Designing a minibinder against an actinomycete FMN reductase

This site posed a problem of mixed chemistry: a helical stretch rich in nonpolar side chains lay among acidic, basic and histidine residues. A binder had to cover the greasy surface while accommodating polar groups that are costly to take out of water.

The target was an FMN reductase from Actinomycetes, possibly a single domain of it, with this sequence: MSKVLVVSGSPSPSSKTELIGDHVARRLAEYEWHTGHLRVRTLPAEPLLGADVSHPAIARALEQVARADGIVLATPTYKASFSGLLKTFLDLLPQAGFTHKAVLPLATGGSVAHLLVLDYALRPVVHSLGARHVVQSFFLLDKHVEFQGNEPRILPESAGKLDDVIEQFCKSLITNP

The starting design was a helical minibinder of 71 residues: MSPKEKIRAIMDEFVEVVRKEAKNEDDLLDILEEYRRKIREVQEDAGNYGLFGEFAEEFINIVYELLEELQ

Backbone model:
């Protein structure tokens, strides 16, 4: 049974990014994948920033990544890039930390121009970590999401595209080279 | 064509298609998704996943310009 880990890099507990990460985790669980959601903001800040990989909370998070067959990276767009919080966590992974894993990059943002962060900033980092199966990344425009409590309501066309990307990600898990 | 020449051709075609066919930001998003996939294919064929980085600032400015034209 494949394990999937959503890793969200939003610093805010009520962010659209984190809620979309939860939505994706629920959709993957409907496909019967064993799915978790690691919120980098919940890691203790001093050992995270100090790269103390032996700290118990950090070690547990790194172990979750190591055991996962698939990784979903969810990030807001900040300052023409993905979040620094996500990057801080990714910096702690082993050199080949994404080898043999399928990776699905997700970003949320307020402008179509923000989408390109997935291509110029995040994807190179994912490839440098050894990922061979980087699925078509997904960008969710903020105006395409409304919330009813904690449940996102995504416009139908965007929801369909997200489902297609989740399906591609699932196929990558089954056919892992 | 060199990988850089291919990317410039893709970017030029992207601009032409957006100006001809896009009516709003959602249309621009759909077209951008298609053309960024084409750029990724060039990078994969060339074995250079950082190649688009040389064009990123220019492409971002193009997208902002096109967004302004749609308003």
């Amino acid at each position: 049974m494949s394990k999937v880990l959503v890793v969200s890099g939003s610093p805010s507990p009520s962010s659209k990014t984190e809620l979309i990460g939860d939505h994706v985790a629920r959709r993957l669980a409907e496909y019967e994948w064993h799915t978790g959601h690691l919120r980098v903001r919940t890691l203790p800040a001093e050992p995270l920033l100090g790269a103390d990989v032996s700290h118990p909370a950090i070690a547990r998070a790194l172990e979750q990544v190591a055991r996962a067959d698939g990784i979903v990276l969810a990030t807001p767009t900040y300052k023409a890039s993905f979040s620094g919080l996500l990057k801080t966590f990714l910096d702690l992974l082993p050199q080949a930390g994404f080898t043999h894993k399928a990776v699905l990059p997700l970003a949320t943002g307020g402008s179509v121009a923000h989408l390109l962060v997935l291509d110029y900033a995040l994807r190179p980092v994912v490839h440098s970590l050894g990922a061979r199966h980087v699925v078509q990344s997904f960008f969710l425009l903020d105006k395409h999401v409304e919330f009813q409590g904690n449940e996102p309501r995504i416009l139908p066309e965007s929801a369909g595209k997200l489902d297609d990307v989740i399906e591609q990600f699932c196929k990558s898990l089954i056919t892992n080279p | 064509m060199s990988p850089k020449e291919k990317i410039r051709a893709i970017m030029d075609e992207f601009v032409e298609v957006v100006r001809k066919e896009a009516k709003n930001e959602d249309d621009l998003l759909d077209i951008l998704e298609e053309y960024r996939r084409k750029i990724r294919e060039v990078q994969e064929d060339a074995g250079n996943y950082g190649l688009f980085g040389e064009f990123a600032e220019e492409f971002i400015n193009i997208v902002y310009e096109l967004l302004e034209e749609l308003q």

All structures and binding effects described here were computed, and they would need experiments to confirm them. Each round made one or more substitutions in the best design so far, called the template, and was judged against it. Residues numbered above 100 belong to the target, and all others named here belong to the binder.

In the starting model, binder helix 2 laid L29 and L32 against target V112 and L115, while its charged residues paired with target K143, K161, D119 and R123. Helix 3 covered target V112, A113, L116 and Y120. The loop between these helices contributed Y49 and F52.

1. Two substitutions in helix 3, I to F at position 60 and L to E at position 67, were together predicted to be beneficial. I60 had rested on target L116 and Y120, whereas the phenyl ring lay against A113 and H114. L67 had only grazed target S111 and A113, but glutamate formed hydrogen bonds to S111 and the backbone of V112. A carboxylate often suits the start of a helix, where backbone NH groups lack partners, and that may have applied here. Neither substitution could be credited alone, and both entered the template.

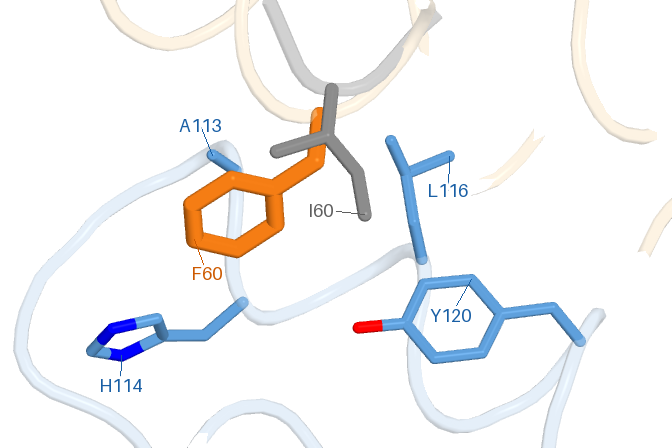
I to F at position 60 is shown with the old side chain in gray, the new one in orange, and target A113, H114, L116 and Y120 in blue. These views use one predicted model apiece and draw its polar contacts as dashes; a bond that most other predictions lack is treated as absent in the text.

2. Reverting F to I at position 60, along with Y to R at position 64, was predicted to be harmful. Isoleucine gave up the ring's contacts with target A113 and H114 and touched Y120 instead. Position 64, also in helix 3, only brushed the target with either side chain, and binder E67 lost its close fit against S111. Removing aromatic bulk may have loosened this end of the interface, though the blame could not be divided. The template was kept.

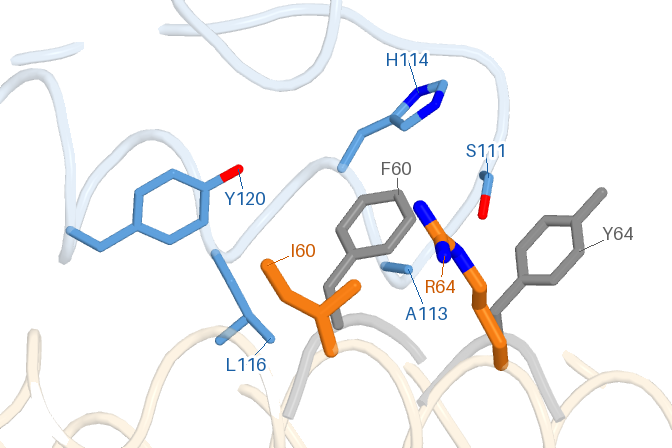
F to I at position 60 and Y to R at position 64 appear with target S111, A113, H114, L116 and Y120.

3. Shortening E to D at position 25, in helix 2, was predicted to be neutral. Both acids formed a salt bridge with target K143, suggesting that the flexible lysine could accommodate either length. With no clear gain, the substitution was not adopted in this round.

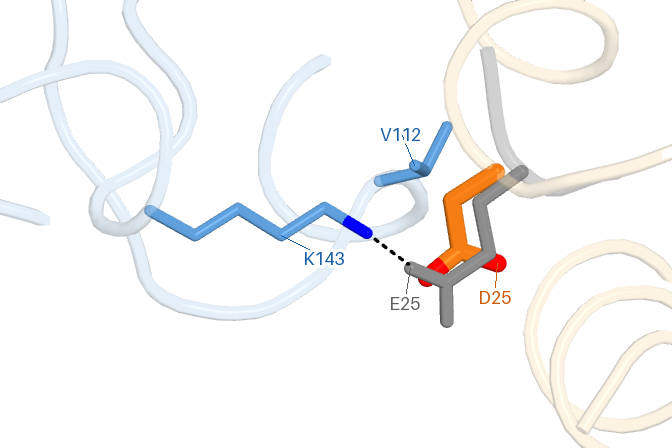
E to D at position 25 is drawn beside target V112 and K143.

4. The substitution of L to F at position 32, in helix 2, was predicted to be deleterious. Leucine sat among target V112, L115 and L116, and phenylalanine met the same residues. Elsewhere, binder L29 gained contact with L141 and F60 with L116, while R40 no longer lay against R123. The rigid ring probably fitted this nonpolar patch less well despite the added contacts, and L32 stayed.

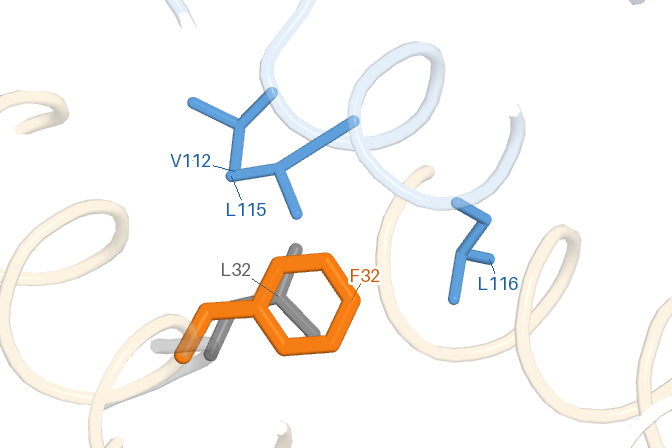
L to F at position 32 is shown with target V112, L115 and L116.

5. Changing L to Q at position 29 was predicted to be damaging. This helix 2 residue touched target V112 in both forms, and glutamine added a hydrogen bond to the backbone of F139. A partly buried amide must shed water, and the new bond may not have repaid that cost along with the loss of a hydrophobic side chain. The template retained leucine.

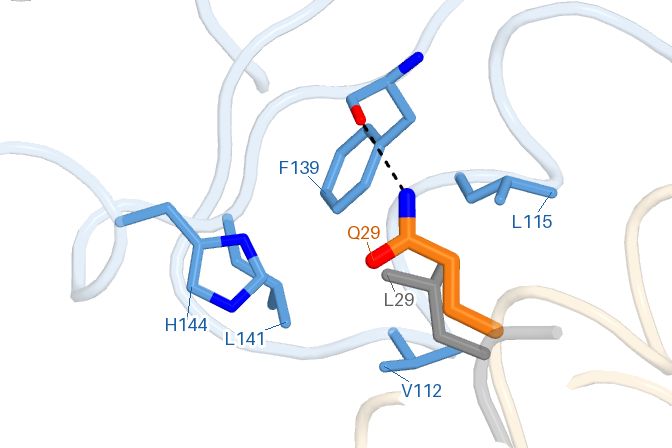
L to Q at position 29 appears among target V112, L115, F139, L141 and H144.

6. This round combined L to V at position 32 with E to Y at position 44, both in helix 2, and was predicted to be severely harmful. In the template, L32 contacted target V112, L115 and L116, and E44 formed a salt bridge with R123. The variant could not be placed reliably on the target, so its contacts were unknown. Valine is shorter and less suited to helices than leucine, and tyrosine lacks the negative charge, so either could have contributed. Both were discarded.

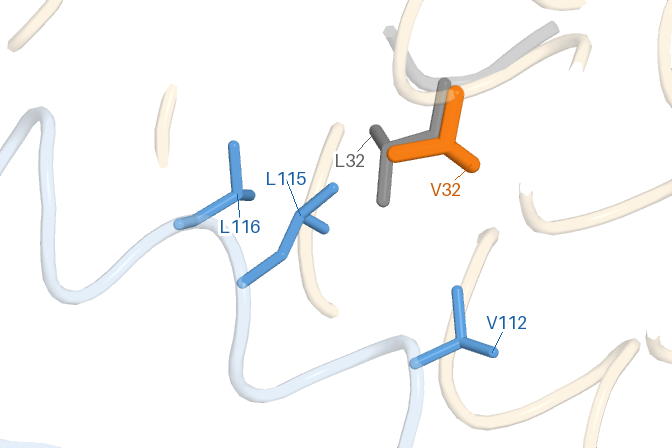
L to V at position 32 is drawn with target V112, L115 and L116.

7. Together, D to E at position 30 and V to F at position 63 were predicted to be strongly deleterious. D30 in helix 2 had paired with target K161, while V63 in helix 3 sat against V112 and A113. No trustworthy arrangement of the complex emerged. A large ring crowding a space suited to valine was a plausible cause, but the longer acid was never tested alone. Neither substitution went forward.

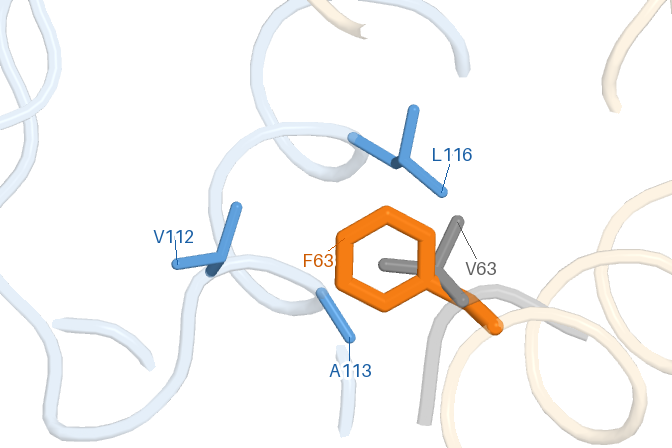
V to F at position 63 is shown near target V112, A113 and L116.

8. In the binder's loop, Y to S at position 49 was predicted to be harmless. Tyrosine had leaned on target H127, and serine made no consistent contact with the target. Losing the ring made little difference, which suggested that this peripheral contact contributed little. The template kept Y49.

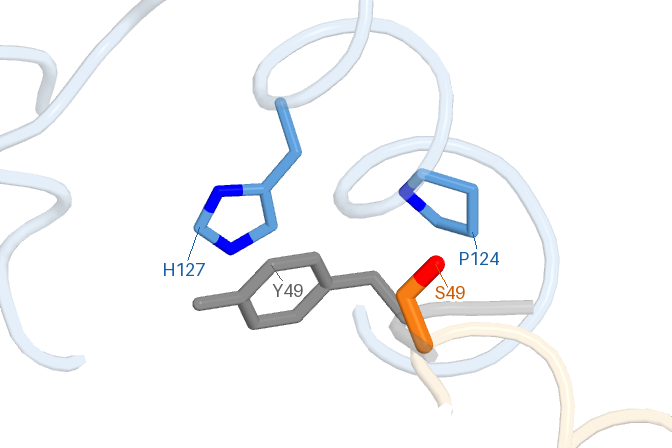
Y to S at position 49 appears with target P124 and H127.

9. The pairing of E to R at position 33 with F to Y at position 60 was predicted to be tolerated, with no clear gain. E33 in helix 2 had touched target L115. Arginine instead reached F138 and K161 and hydrogen bonded to the F139 backbone, bringing its positive charge close to that of K161. Y60 kept the contacts with target A113 and H114 and added L116, which binder F52 ceased to touch. Gains and costs may have cancelled, and the template was unchanged.

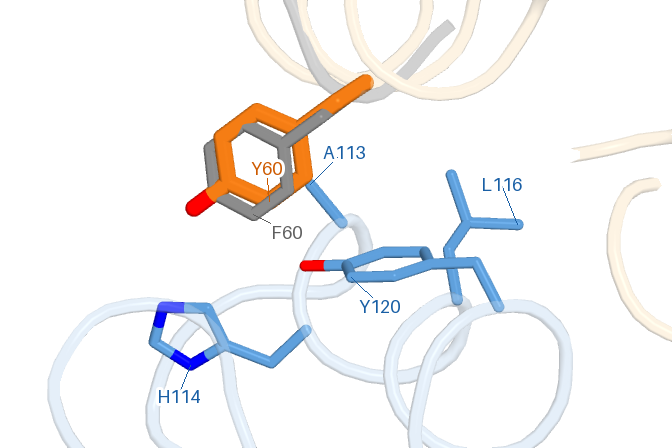
F to Y at position 60 is drawn alongside target A113, H114, L116 and Y120.

10. On its own, L to M at position 32 was predicted to be harmful. Methionine reached the same target residues as leucine, namely V112, L115 and L116. Binder F60 meanwhile traded H114 for Y120, and E67 fitted less closely against V112. Since a flexible chain and a rigid ring had both fallen short, the patch seemed to prefer leucine's particular branched shape. L32 was retained.

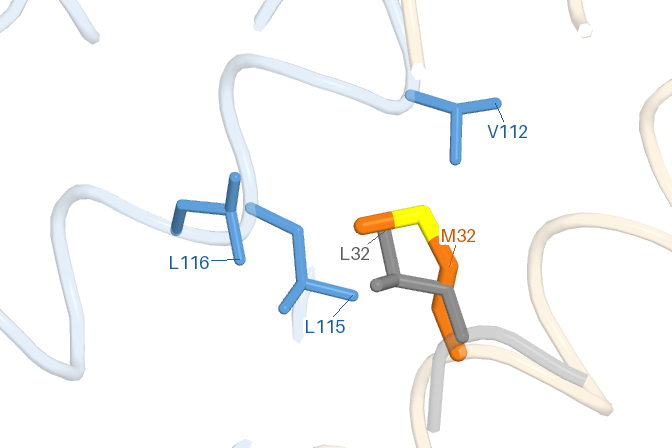
L to M at position 32 is pictured with target V112, L115 and L116.

11. Combining E to D at position 25 with F to E at position 52 was predicted to be advantageous. D25 preserved the salt bridge to target K143. In the loop, F52 had contacted target L116, D119 and Y120, whereas glutamate touched only Y120. Around it, binder R40 gained a salt bridge to D119, F59 reached Y120, and F60 exchanged H114 for L116. Because D25 alone had been neutral on this template, position 52 was the likelier source of the gain, perhaps because removing the ring let its neighbors settle. Both substitutions were carried forward.

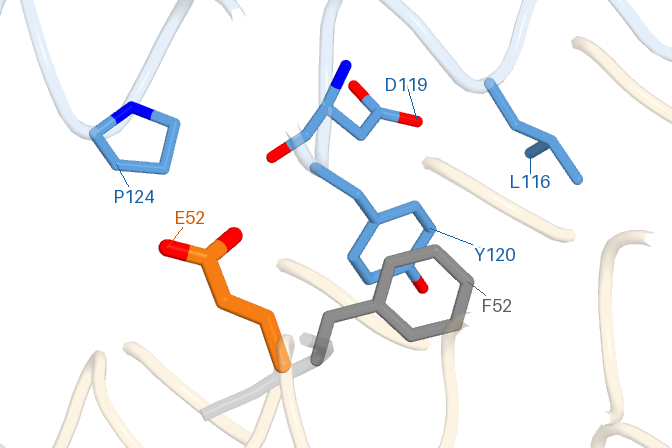
F to E at position 52 is shown with target L116, D119, Y120 and P124.

12. A variant with L to Y at position 28 and A to G at position 56 was predicted to be highly damaging. Position 28 in helix 2 touched target V112 before and after. A56 in helix 3 had sat against target Y120, which glycine scarcely reached. A new hydrogen bond from binder Y64 to H114 did not rescue the design, and D26 came near the like charge of target E157. Glycine may have destabilized its helix, or tyrosine may have crowded its surroundings, but the contacts did not settle which. The pair was dropped.

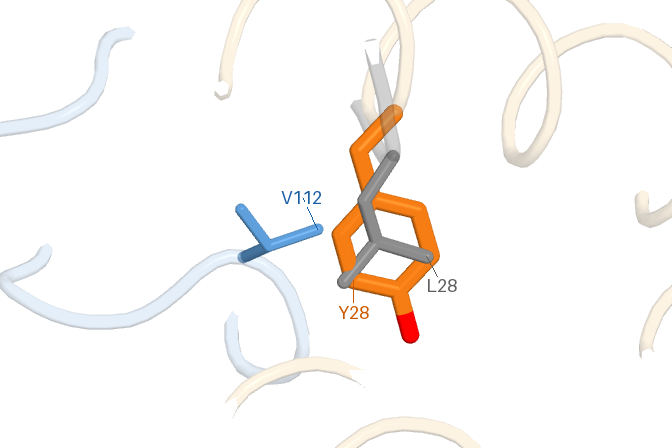
L to Y at position 28 appears next to target V112.

13. Switching R to L at position 40, in helix 2, was predicted to be helpful. Arginine had formed a salt bridge with target D119 but also lay against the positively charged R123. Leucine gave up the bridge and kept the R123 contact without the repulsion. Target Y120 lost its contact with binder E52, but gained F55 and Q43 as neighbors, with Q43 supplying a hydrogen bond. Charge relief and better enclosure of Y120 probably outweighed the lost ion pair, and L40 joined the template.

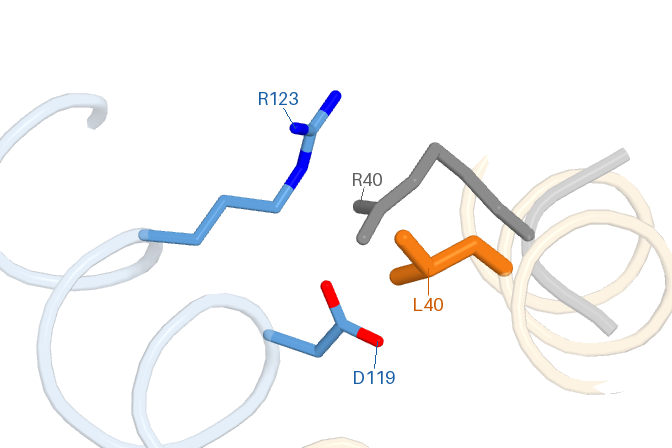
R to L at position 40 is drawn with target D119 and R123.

14. The substitution of Y to F at position 64 was predicted to be deleterious. Both rings rested on target A113, and the tyrosine hydroxyl had shown no hydrogen bond to the target in the template. The only other difference was that binder L40 lost contact with R123, so the local contacts did not explain the result. Y64 stayed.

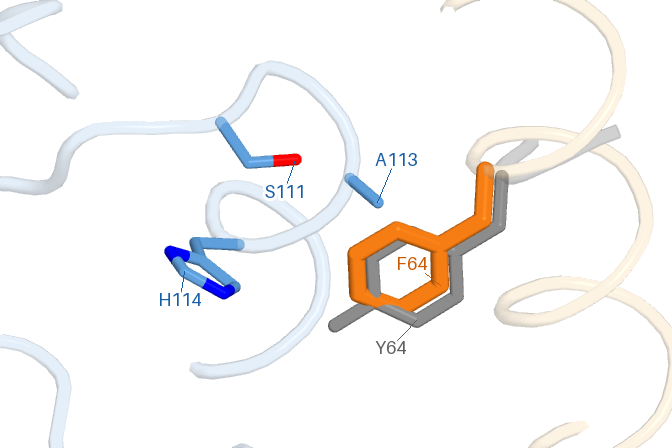
Y to F at position 64 is shown beside target S111, A113 and H114.

15. When K to R at position 20 accompanied Y to F at position 64, the result was predicted to be harmful. Position 20 in helix 1 had no lasting contact with the target in either form. F64 touched target H114 as well as A113, while binder E33 lost L115 and R36 lost its hydrogen bond to S137. Given round 14, the phenylalanine could have accounted for the decline. Neither substitution was kept.

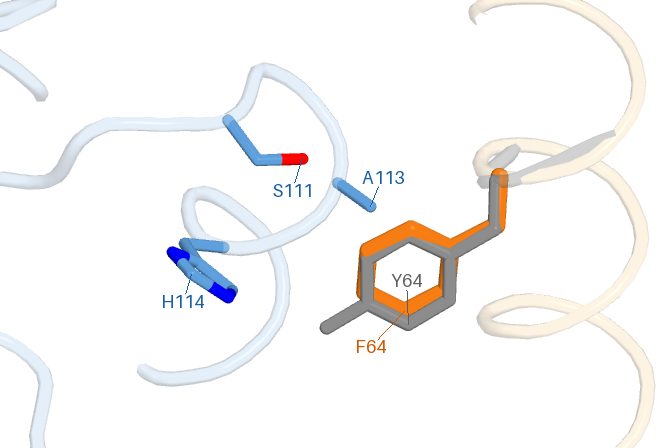
Target S111, A113 and H114 are drawn around the Y to F substitution at position 64.

16. In helix 1, K to E at position 4 and V to A at position 18 were jointly predicted to be neutral. Neither position engaged the target before or after, and the only new contact was between binder D25 and target V112. This fitted a role for helix 1 as scaffolding behind the binding face. The template was left as it stood.

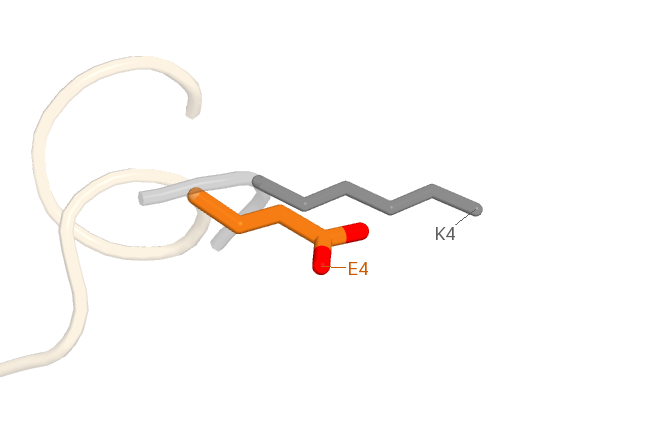
K to E at position 4 is shown with no target residue near enough to draw.

17. Trimming R to S at position 36, in helix 2, was predicted to be damaging. Arginine had stretched across target L115 and D119, forming a salt bridge with D119 and a hydrogen bond to S137. Serine managed only a hydrogen bond to D119, and binder Q43 and F55 both lost their hold on Y120. A new salt bridge from binder E33 to K161 did not compensate. Arginine's reach and charge both appeared to matter, and it was retained.

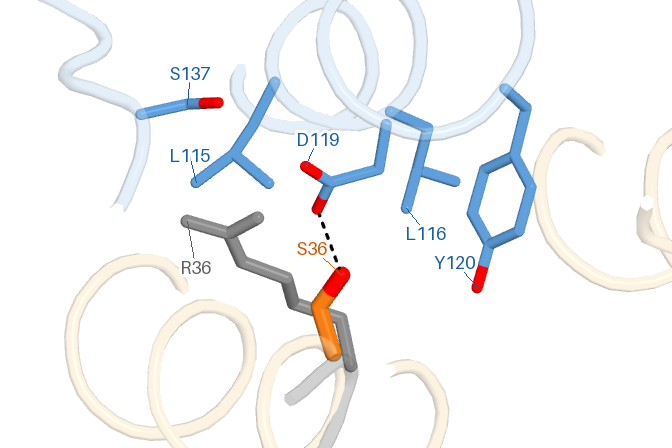
R to S at position 36 appears with target L115, L116, D119, Y120 and S137.

18. Two helix 3 substitutions, F to L at position 55 and E to V at position 57, were together predicted to be deleterious. F55 had lain against target Y120, whereas leucine made no persistent contact, and position 57 stayed off the target in both forms. Binder D26 also lost its salt bridge to K143. Losing the aromatic contact was a reasonable explanation, although valine's weaker helix preference could have contributed. Both were set aside.

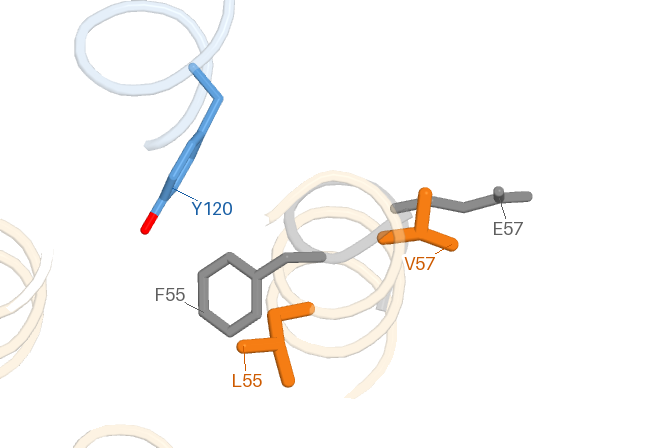
F to L at position 55 and E to V at position 57 are drawn with target Y120.

The best design overall was the template established in round 13. It carried E to D at position 25, R to L at position 40, F to E at position 52, I to F at position 60 and L to E at position 67. Together these were predicted to be strongly beneficial relative to the start, and the interface was modelled with confidence.

Its sequence was: MSPKEKIRAIMDEFVEVVRKEAKNDDDLLDILEEYRRKILEVQEDAGNYGLEGEFAEEFFNIVYELEEELQ

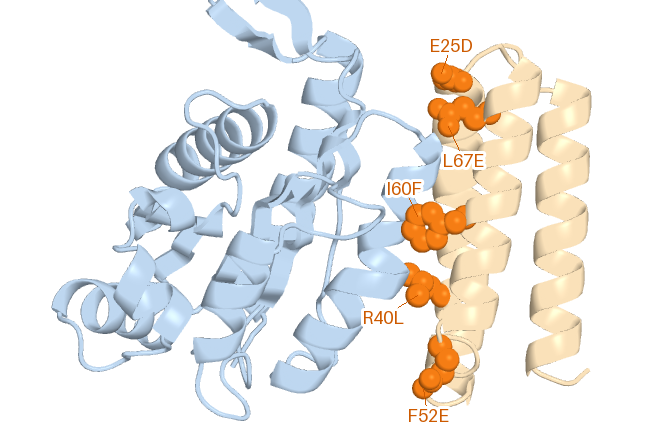
The whole final complex is shown with the target in pale blue, the binder in pale orange, and the side chains that differ from the start as orange spheres.

Against this target, the predictions favored a closely fitted nonpolar center. Binder L28, L29, L32 and V63 covered the region around target V112, with leucine preferred over every alternative tried at position 32. Aromatic residues at 59, 60 and 64 lay along the target helix from A113 to Y120, with tyrosine preferred at 64. Target Y120 was further enclosed by binder L51, F55, A56 and the hydrogen-bonding Q43.

Around that center, the predictions favored polar groups matched to their neighbors: a long, positive R36 for target D119 and S137, acids at 25 and 26 for K143, at 30 for K161 and at 44 for R123, and E67 for S111 and the V112 backbone. Several of these roles rested on modelled contacts or paired substitutions alone. Leucine was preferred at 40 and glutamate apparently at 52, while position 49 tolerated serine.

The predictions argued against a positive charge at 40 beside target R123, an amide at 29, a reshaped side chain at 32 and a short one at 36. Larger rings at 28 or 63 and glycine at 56 were also suspect, though tested only in pairs. An added hydrogen bond or salt bridge was no guarantee of better predicted binding, which seemed to depend more on how each side chain suited the shape and charge around it.